The binder covers an exposed strand edge of a CinA family protein from Mycolicibacterium, together with the helices on either side. No experiment was performed: the structures and all changes in binding are model predictions.

Target sequence: MDDPLVSDDARALVADLTVRGQTVATAESLTAGLLAATLAVGARQRCGATWGVGLTGVAGPEPHGGHPVGTVFLGVAGPVDTDVVRLVLEGTRWDIRVSAVHAAITGLRRFIGQH

Starting binder, an 85-residue miniprotein: MDNIEAVFLLSLDLLEALEEAAGEDEEEIKKIAEKYFKKMFKLSKNVFPVVEFKSSEGGKIIEVVRLKNGKIKVEIKKGEEEEEQ

Modelled complex:
Amino acid sequence: MDDPLVSDDARALVADLTVRGQTVATAESLTAGLLAATLAVGARQRCGATWGVGLTGVAGPEPHGGHPVGTVFLGVAGPVDTDVVRLVLEGTRWDIRVSAVHAAITGLRRFIGQH
Amino acid sequence: MDNIEAVFLLSLDLLEALEEAAGEDEEEIKKIAEKYFKKMFKLSKNVFPVVEFKSSEGGKIIEVVRLKNGKIKVEIKKGEEEEEQ
């Protein structure tokens, strides 16, 4: 790990978690459509983590569940509340994956910072 | 050392690997998951990945979870519920 190219948001998230003594559980699913908050809660509970993140969506090449390609649902869960964000991401399958990861990091950081 | 972004990306790579292995037995799925989870654990102490894969082959749900004790639990369930009949 001598060449750590990590985004500023990712470094800030890790710093926040470390200072707080907290952890994150993540869940990803190919099943589009509804359960990002449930995934986030479930991951948090199963892993005994402080925060949960759920990602589900449609990376392509075809629409699924009535959602166009690039539709990703991001769920975040904490000890008290949950939130879900619907993202419409563009680009190749790779671009959509990278954008979803960045959105999850940014979204979780904001969620943690609010509480 | 703590690279949460790399863990998230590896989780998506694992999801793709499980999608390709959807026809394999539970033991093979566990081997794949262990390979990726070991990499993820070395990259971050603050993130505990869970991967839930739902097969497009008619209602199989494959759930792969890394437990607090470090063991990997793989569950394969039918996607339908028949209990009300």

At the start, the binder's first strand pairs with the target strand from V24 to E28. Its first helix lies against target A10, L13, V14, R97, V101 and I105, while its second strand reaches target R46. Below, residue names such as R46 refer to the target unless assigned to the binder, and substitutions are always in the binder. Each trial is compared with the template, the best design up to that point.

## Trial 1: positions 48 and 68

With F to Y at position 48 and K to L at position 68, computed binding is essentially unchanged. The tyrosine, in the first strand, keeps the phenylalanine's contacts with T23, A25 and C47, so its hydroxyl appears to add little. Loop position 68 shifts from G48 to C47. The starting design remains the template.

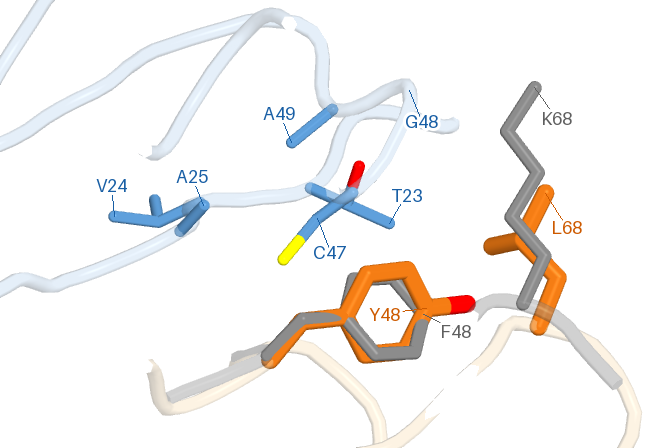
Substitutions at positions 48 and 68 near target T23, A25, C47 and G48, with old side chains gray, new ones orange and target residues blue. Each close-up shows one of several predicted models, with close polar atoms joined by dashes; the text goes by what most predictions agree on, which may be fewer bonds.

## Trial 2: positions 52 and 63

E to I at position 52 and E to W at position 63 send computed binding sharply up. Isoleucine keeps the first strand's backbone pairing with E28 and adds contacts with A27 and L39. Tryptophan, in the second strand, gives up a salt bridge to R46 and lies across L39, G42 and R46, while binder E75 takes over the salt bridge. This largely nonpolar patch probably suits hydrophobic side chains better than glutamates. Both substitutions enter the template.

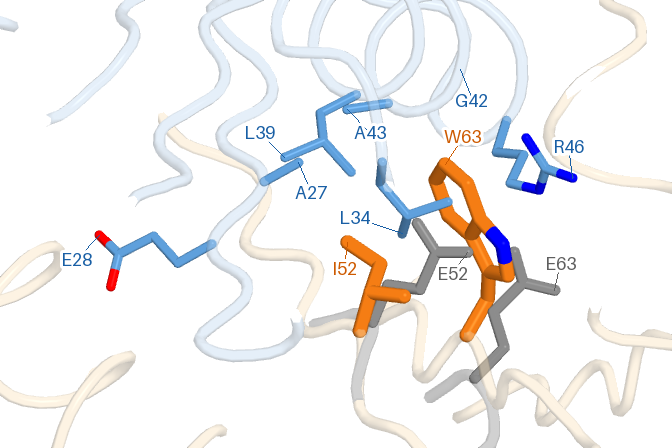
E to I at position 52 and E to W at position 63, with target A27, L39, G42 and R46.

## Trial 3: positions 5, 11, 12 and 68

Computed binding goes up with E to P at position 5, S to Q at 11, L to F at 12 and K to P at 68. Near the start of the first helix, proline trades hydrogen bonds to S7 and H102 for contact with L5, keeping A10 and I105. Glutamine reaches far enough to hydrogen-bond with T26, phenylalanine adds L30, and the loop proline meets C47 instead of G48. Their shares cannot be separated, and all four are carried forward.

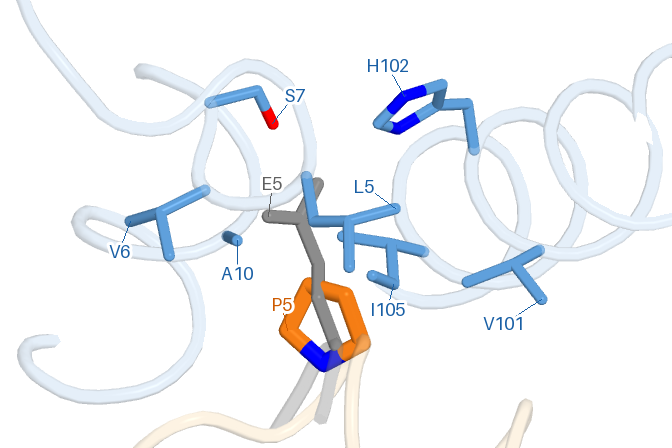
E to P at position 5, with target L5, S7, A10, H102 and I105.

## Trial 4: position 52

I to H at position 52 leaves computed binding about level. Histidine loses A27 but retains L34 and L39, adding hydrogen bonds with S29 and the L30 backbone. The polar gains may offset lost nonpolar contacts, including that of binder F12 with L30. The template keeps isoleucine.

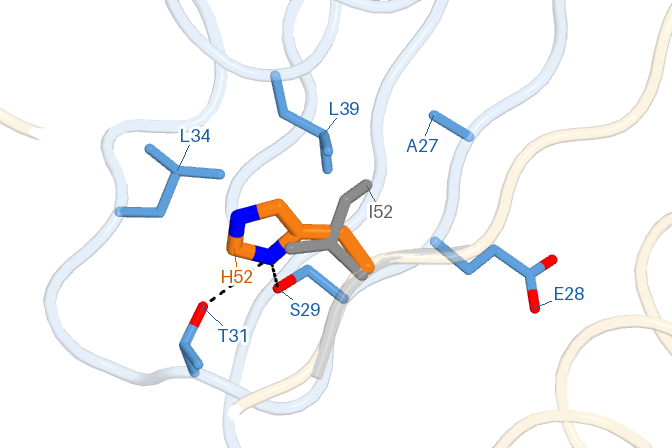
I to H at position 52, with target A27, S29, L34 and L39.

## Trial 5: positions 5, 12, 50 and 67

The combination of P to S at position 5, F to Y at 12, V to H at 50 and L to F at 67 brings computed binding down. Serine loses A10 and I105, a plausible cost, and histidine puts a larger, polar ring against the small A27 and A43. Tyrosine keeps the previous contacts, and position 67 stays peripheral. None is kept.

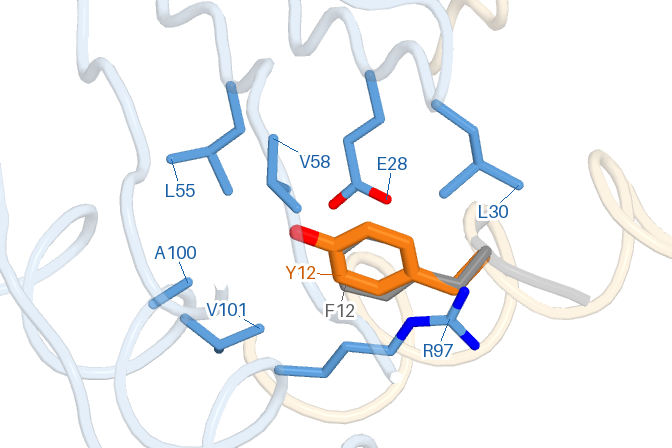
F to Y at position 12, with target E28, L30 and R97.

## Trial 6: positions 68 and 75

Computed binding falls after P to N at position 68 and E to I at position 75. Asparagine only grazes C47. Isoleucine, in the third strand, still touches R46 but cannot replace the glutamate's salt bridge. Either loss could be responsible, and the template stands.

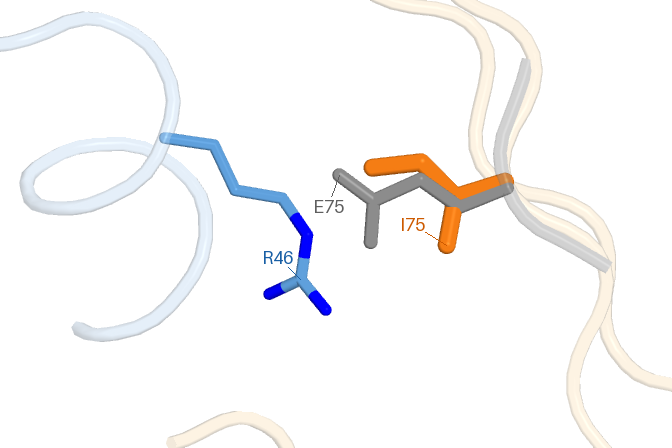
E to I at position 75, with target R46.

## Trial 7: positions 11 and 63

Q to S at position 11 with W to E at position 63 drives computed binding far down. The short serine loses the hydrogen bonds to T26. Glutamate forms a salt bridge with R46 but no longer covers G42, and binder I52 loses A27. The charge pair apparently cannot repay these losses, and both reversions are dropped.

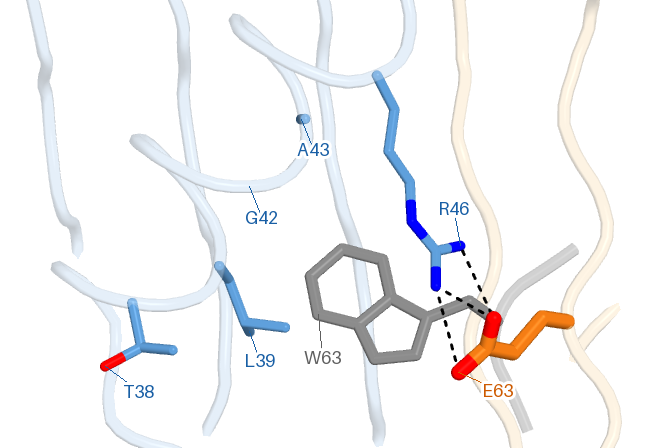
W to E at position 63, with target L39, G42 and R46.

## Trial 8: positions 9, 11, 12 and 47

Under L to W at position 9, Q to L at 11, F to W at 12 and V to N at 47, computed binding drops steeply. The complex cannot be placed reliably, so the new contacts are unknown. The tryptophans may crowd the helix face near R97, and leucine cannot make the glutamine's side-chain hydrogen bonds to T26. The template is unchanged.

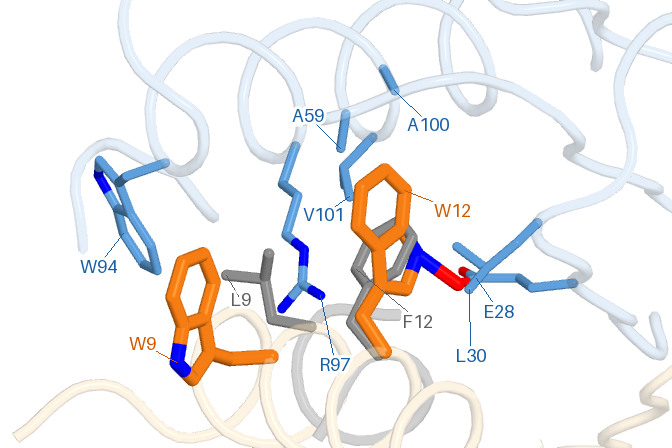
L to W at position 9 and F to W at position 12, with target L30, W94, R97 and V101.

## Trial 9: positions 19 and 48

E to N at position 19 and F to I at position 48 lower computed binding. Position 19 hardly reaches the target in either form. Isoleucine preserves the strand pairing and touches C47 but loses T23, A25 and A49, suggesting that a broad ring covers this surface better. Neither is adopted.

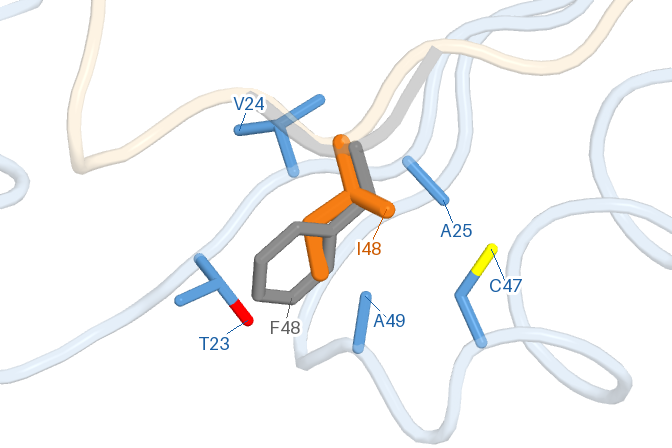
F to I at position 48, with target T23, A25, C47 and A49.

## Trial 10: position 46

With N to L at position 46 alone, computed binding goes up. This loop residue, just before the first strand, keeps its backbone pairing with V24 and now rests against V14 and L17. Those hydrophobic side chains likely favor leucine over a polar amide. The template takes the leucine.

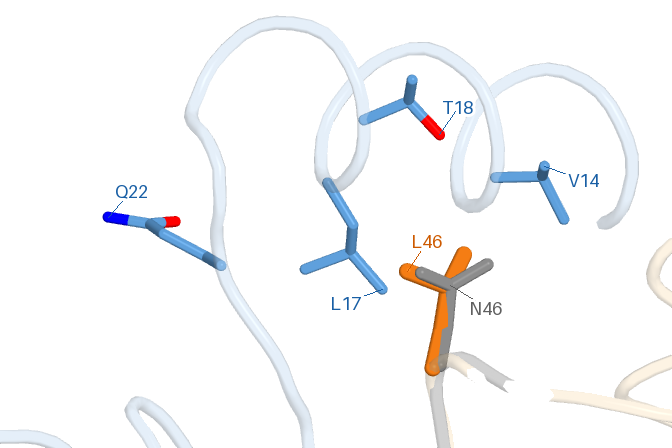
N to L at position 46, with target V14, L17 and T18.

## Trial 11: position 63

W to E at position 63, now by itself, takes computed binding sharply down. A salt bridge to R46 replaces the ring's coverage of L39, G42 and R46, and binder I52 loses A27 and L34. This isolates the tryptophan as a major predicted contributor, perhaps partly by supporting neighboring contacts. It stays in the template.

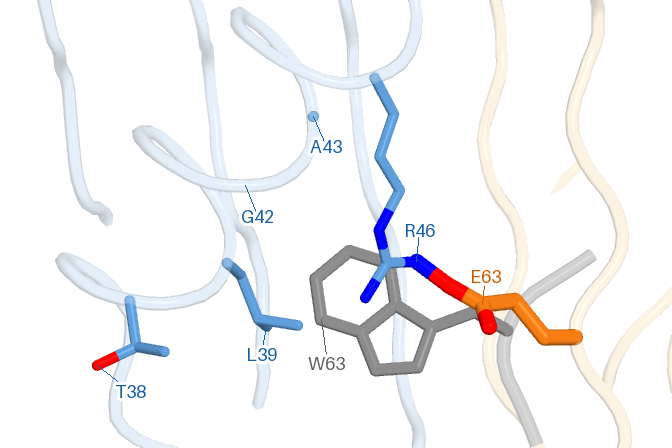
W to E at position 63, with target T38, L39, G42, A43 and R46.

## Trial 12: positions 4, 9, 15 and 54

A large fall in computed binding follows I to R at position 4, L to Q at 9, L to F at 15 and K to G at 54. No dependable binding geometry emerges. Polar residues replace hydrophobic ones that met L13, V14, W94 and V101, which may undermine the helix interface. The bulkier ring near L30, or glycine in the strand, could also contribute. All are discarded.

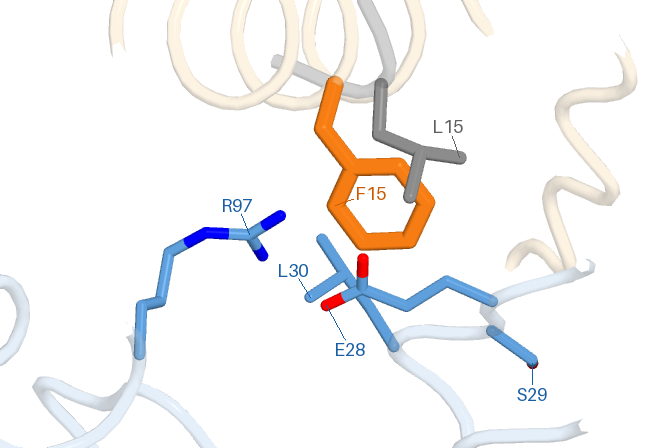
L to F at position 15, with target E28, S29 and L30.

## Trial 13: positions 2, 8, 50 and 67

D to W at position 2, F to W at 8, V to N at 50 and L to W at 67 push computed binding far down. The modelled arrangement is too uncertain to read contacts from. Tryptophan may overfill the site bounded by T26, V53, L55 and V101, and asparagine may suit A27 and A43 poorly. The template carries on unaltered.

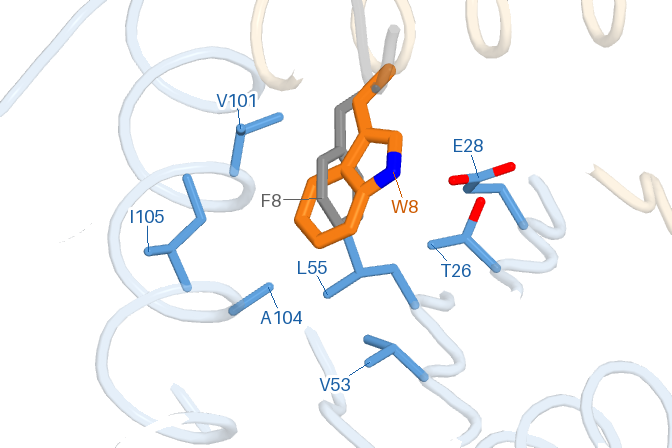
F to W at position 8, with target T26, V53, L55 and V101.

## Trial 14: position 63

Computed binding goes down steeply with W to R at position 63. Arginine loses L39 and G42 and sets a positive charge beside R46. Since glutamate also fares badly here, lost nonpolar coverage is the likelier shared cause, with repulsion a possible extra cost. Tryptophan is retained.

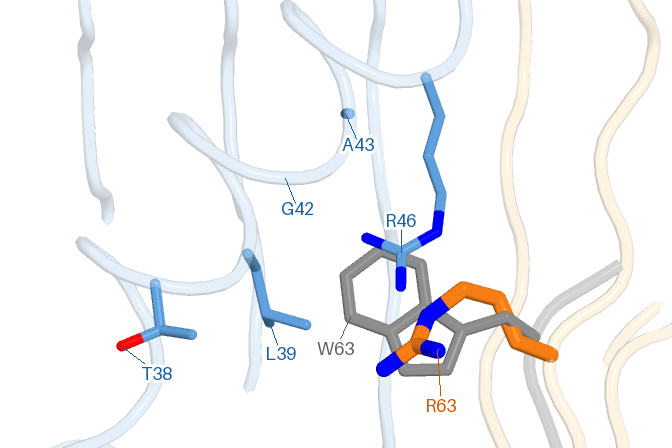
W to R at position 63, with target L39, G42 and R46.

## Trial 15: positions 8 and 16

F to M at position 8 and E to D at position 16 raise computed binding. Methionine keeps T26 and V101 but loses V53, L55 and A104, while aspartate preserves the salt bridges to R93 and R97. The contacts do not clearly explain the gain. Binder I4 newly reaches I105 and binder L9 reaches V98, so the helix may sit slightly better. Both substitutions join the template.

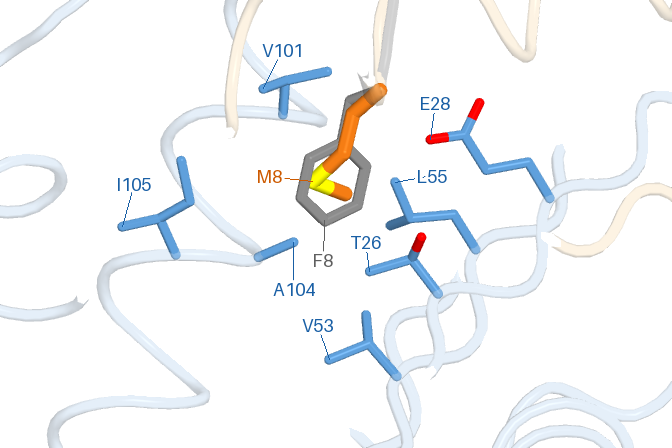
F to M at position 8, with target T26, V53, L55, V101 and A104.

## Trial 16: positions 4, 15, 46 and 48

With I to L at position 4, L to V at 15, L to Y at 46 and F to Y at 48, computed binding goes down. Position 4 loses L13 and V14, and the shorter valine loses E28 and S29. These helix losses may outweigh the new hydrogen bond from position 46 to T18, while position 48 keeps its contacts. The set is rejected.

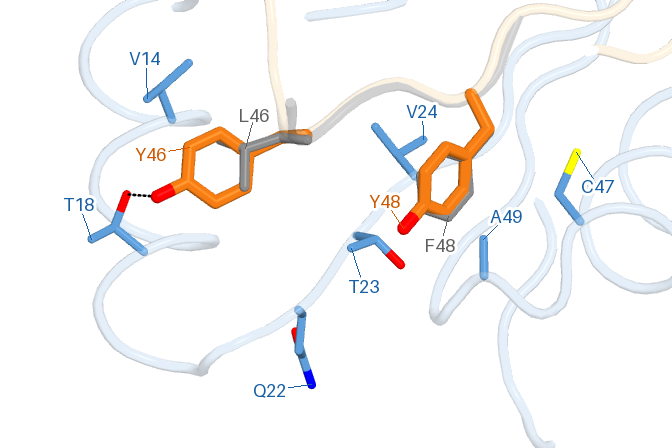
L to Y at position 46 and F to Y at position 48, with target V14, T18, T23 and C47.

## Trial 17: positions 9 and 84

L to F at position 9 and E to K at position 84 make no appreciable difference to computed binding. Phenylalanine loses V101 but keeps L5, W94, R97 and V98, apparently serving much as leucine does. Position 84 only brushes L35 with either charge. Neither is carried forward.

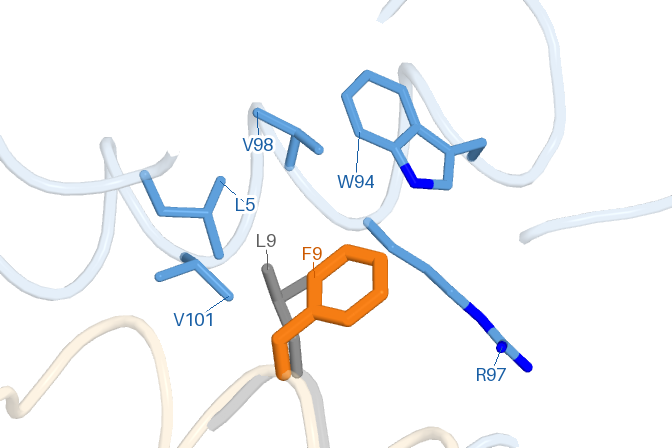
L to F at position 9, with target L5, W94, R97, V98 and V101.

## Trial 18: positions 4 and 15

I to N at position 4 and L to F at position 15 produce a large drop in computed binding. Asparagine makes only faint contact with the hydrophobic L13, V14 and I105. Phenylalanine, despite its size, loses E28 and L30 and keeps just S29. The helix appears to loosen at both sites, and the template holds.

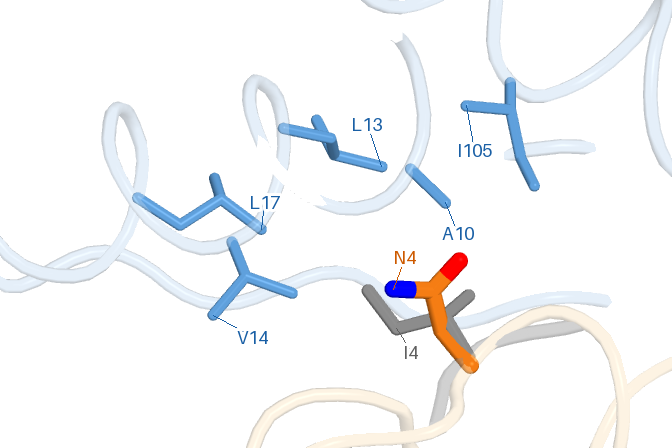
I to N at position 4, with target A10, L13, V14 and I105.

## Trial 19: positions 5 and 47

Computed binding declines with P to L at position 5 and V to R at position 47. Leucine gains S7, V101 and H102 but loses I105, and arginine adds a hydrogen bond to T26. Nearby, binder I4 loses L13 and binder N3 loses a hydrogen bond to D3. The start of the helix may be displaced, though the contacts do not settle the cause. Neither is kept.

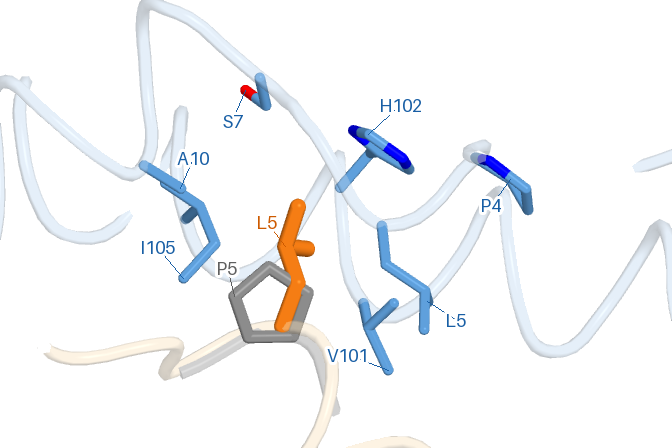
P to L at position 5, with target L5, S7, A10, V101, H102 and I105.

## What the target favors

The best design is the template from trial 15, with a confidently modelled interface and computed binding far above that of the start.

Final sequence: MDNIPAVMLLQFDLLDALEEAAGEDEEEIKKIAEKYFKKMFKLSKLVFPVVIFKSSEGGKIIWVVRLPNGKIKVEIKKGEEEEEQ

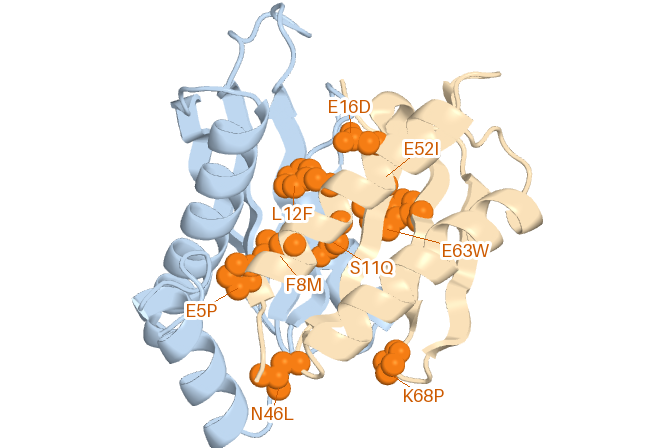
The final complex, with the target pale blue, the binder pale orange and side chains that differ from the start shown as orange spheres.

The predictions favor a binder whose positions 46 to 52 pair with the target strand from V24 to E28, flanked by nonpolar side chains. The firmest evidence, from single substitutions, supports tryptophan at position 63 over L39, G42 and R46, and leucine at 46 against V14 and L17. Position 52 accepts isoleucine or histidine.

The other preferences come from combined substitutions and are less certain. The strand favors an aromatic ring at 48 and valine at 50. The helix favors isoleucine at 4, proline at 5, methionine at 8, leucine or phenylalanine at 9, phenylalanine at 12 and leucine at 15. Polar residues suit specific partners: glutamine at 11 for T26, an acid at 16 for R93 and R97, and glutamate at 75 for R46.

The predictions argue against either charge at position 63, even one that forms a salt bridge. More tentatively, they disfavor polar side chains at 4, 9 and 50, a ring at 15, and tryptophans crowded onto the helix face.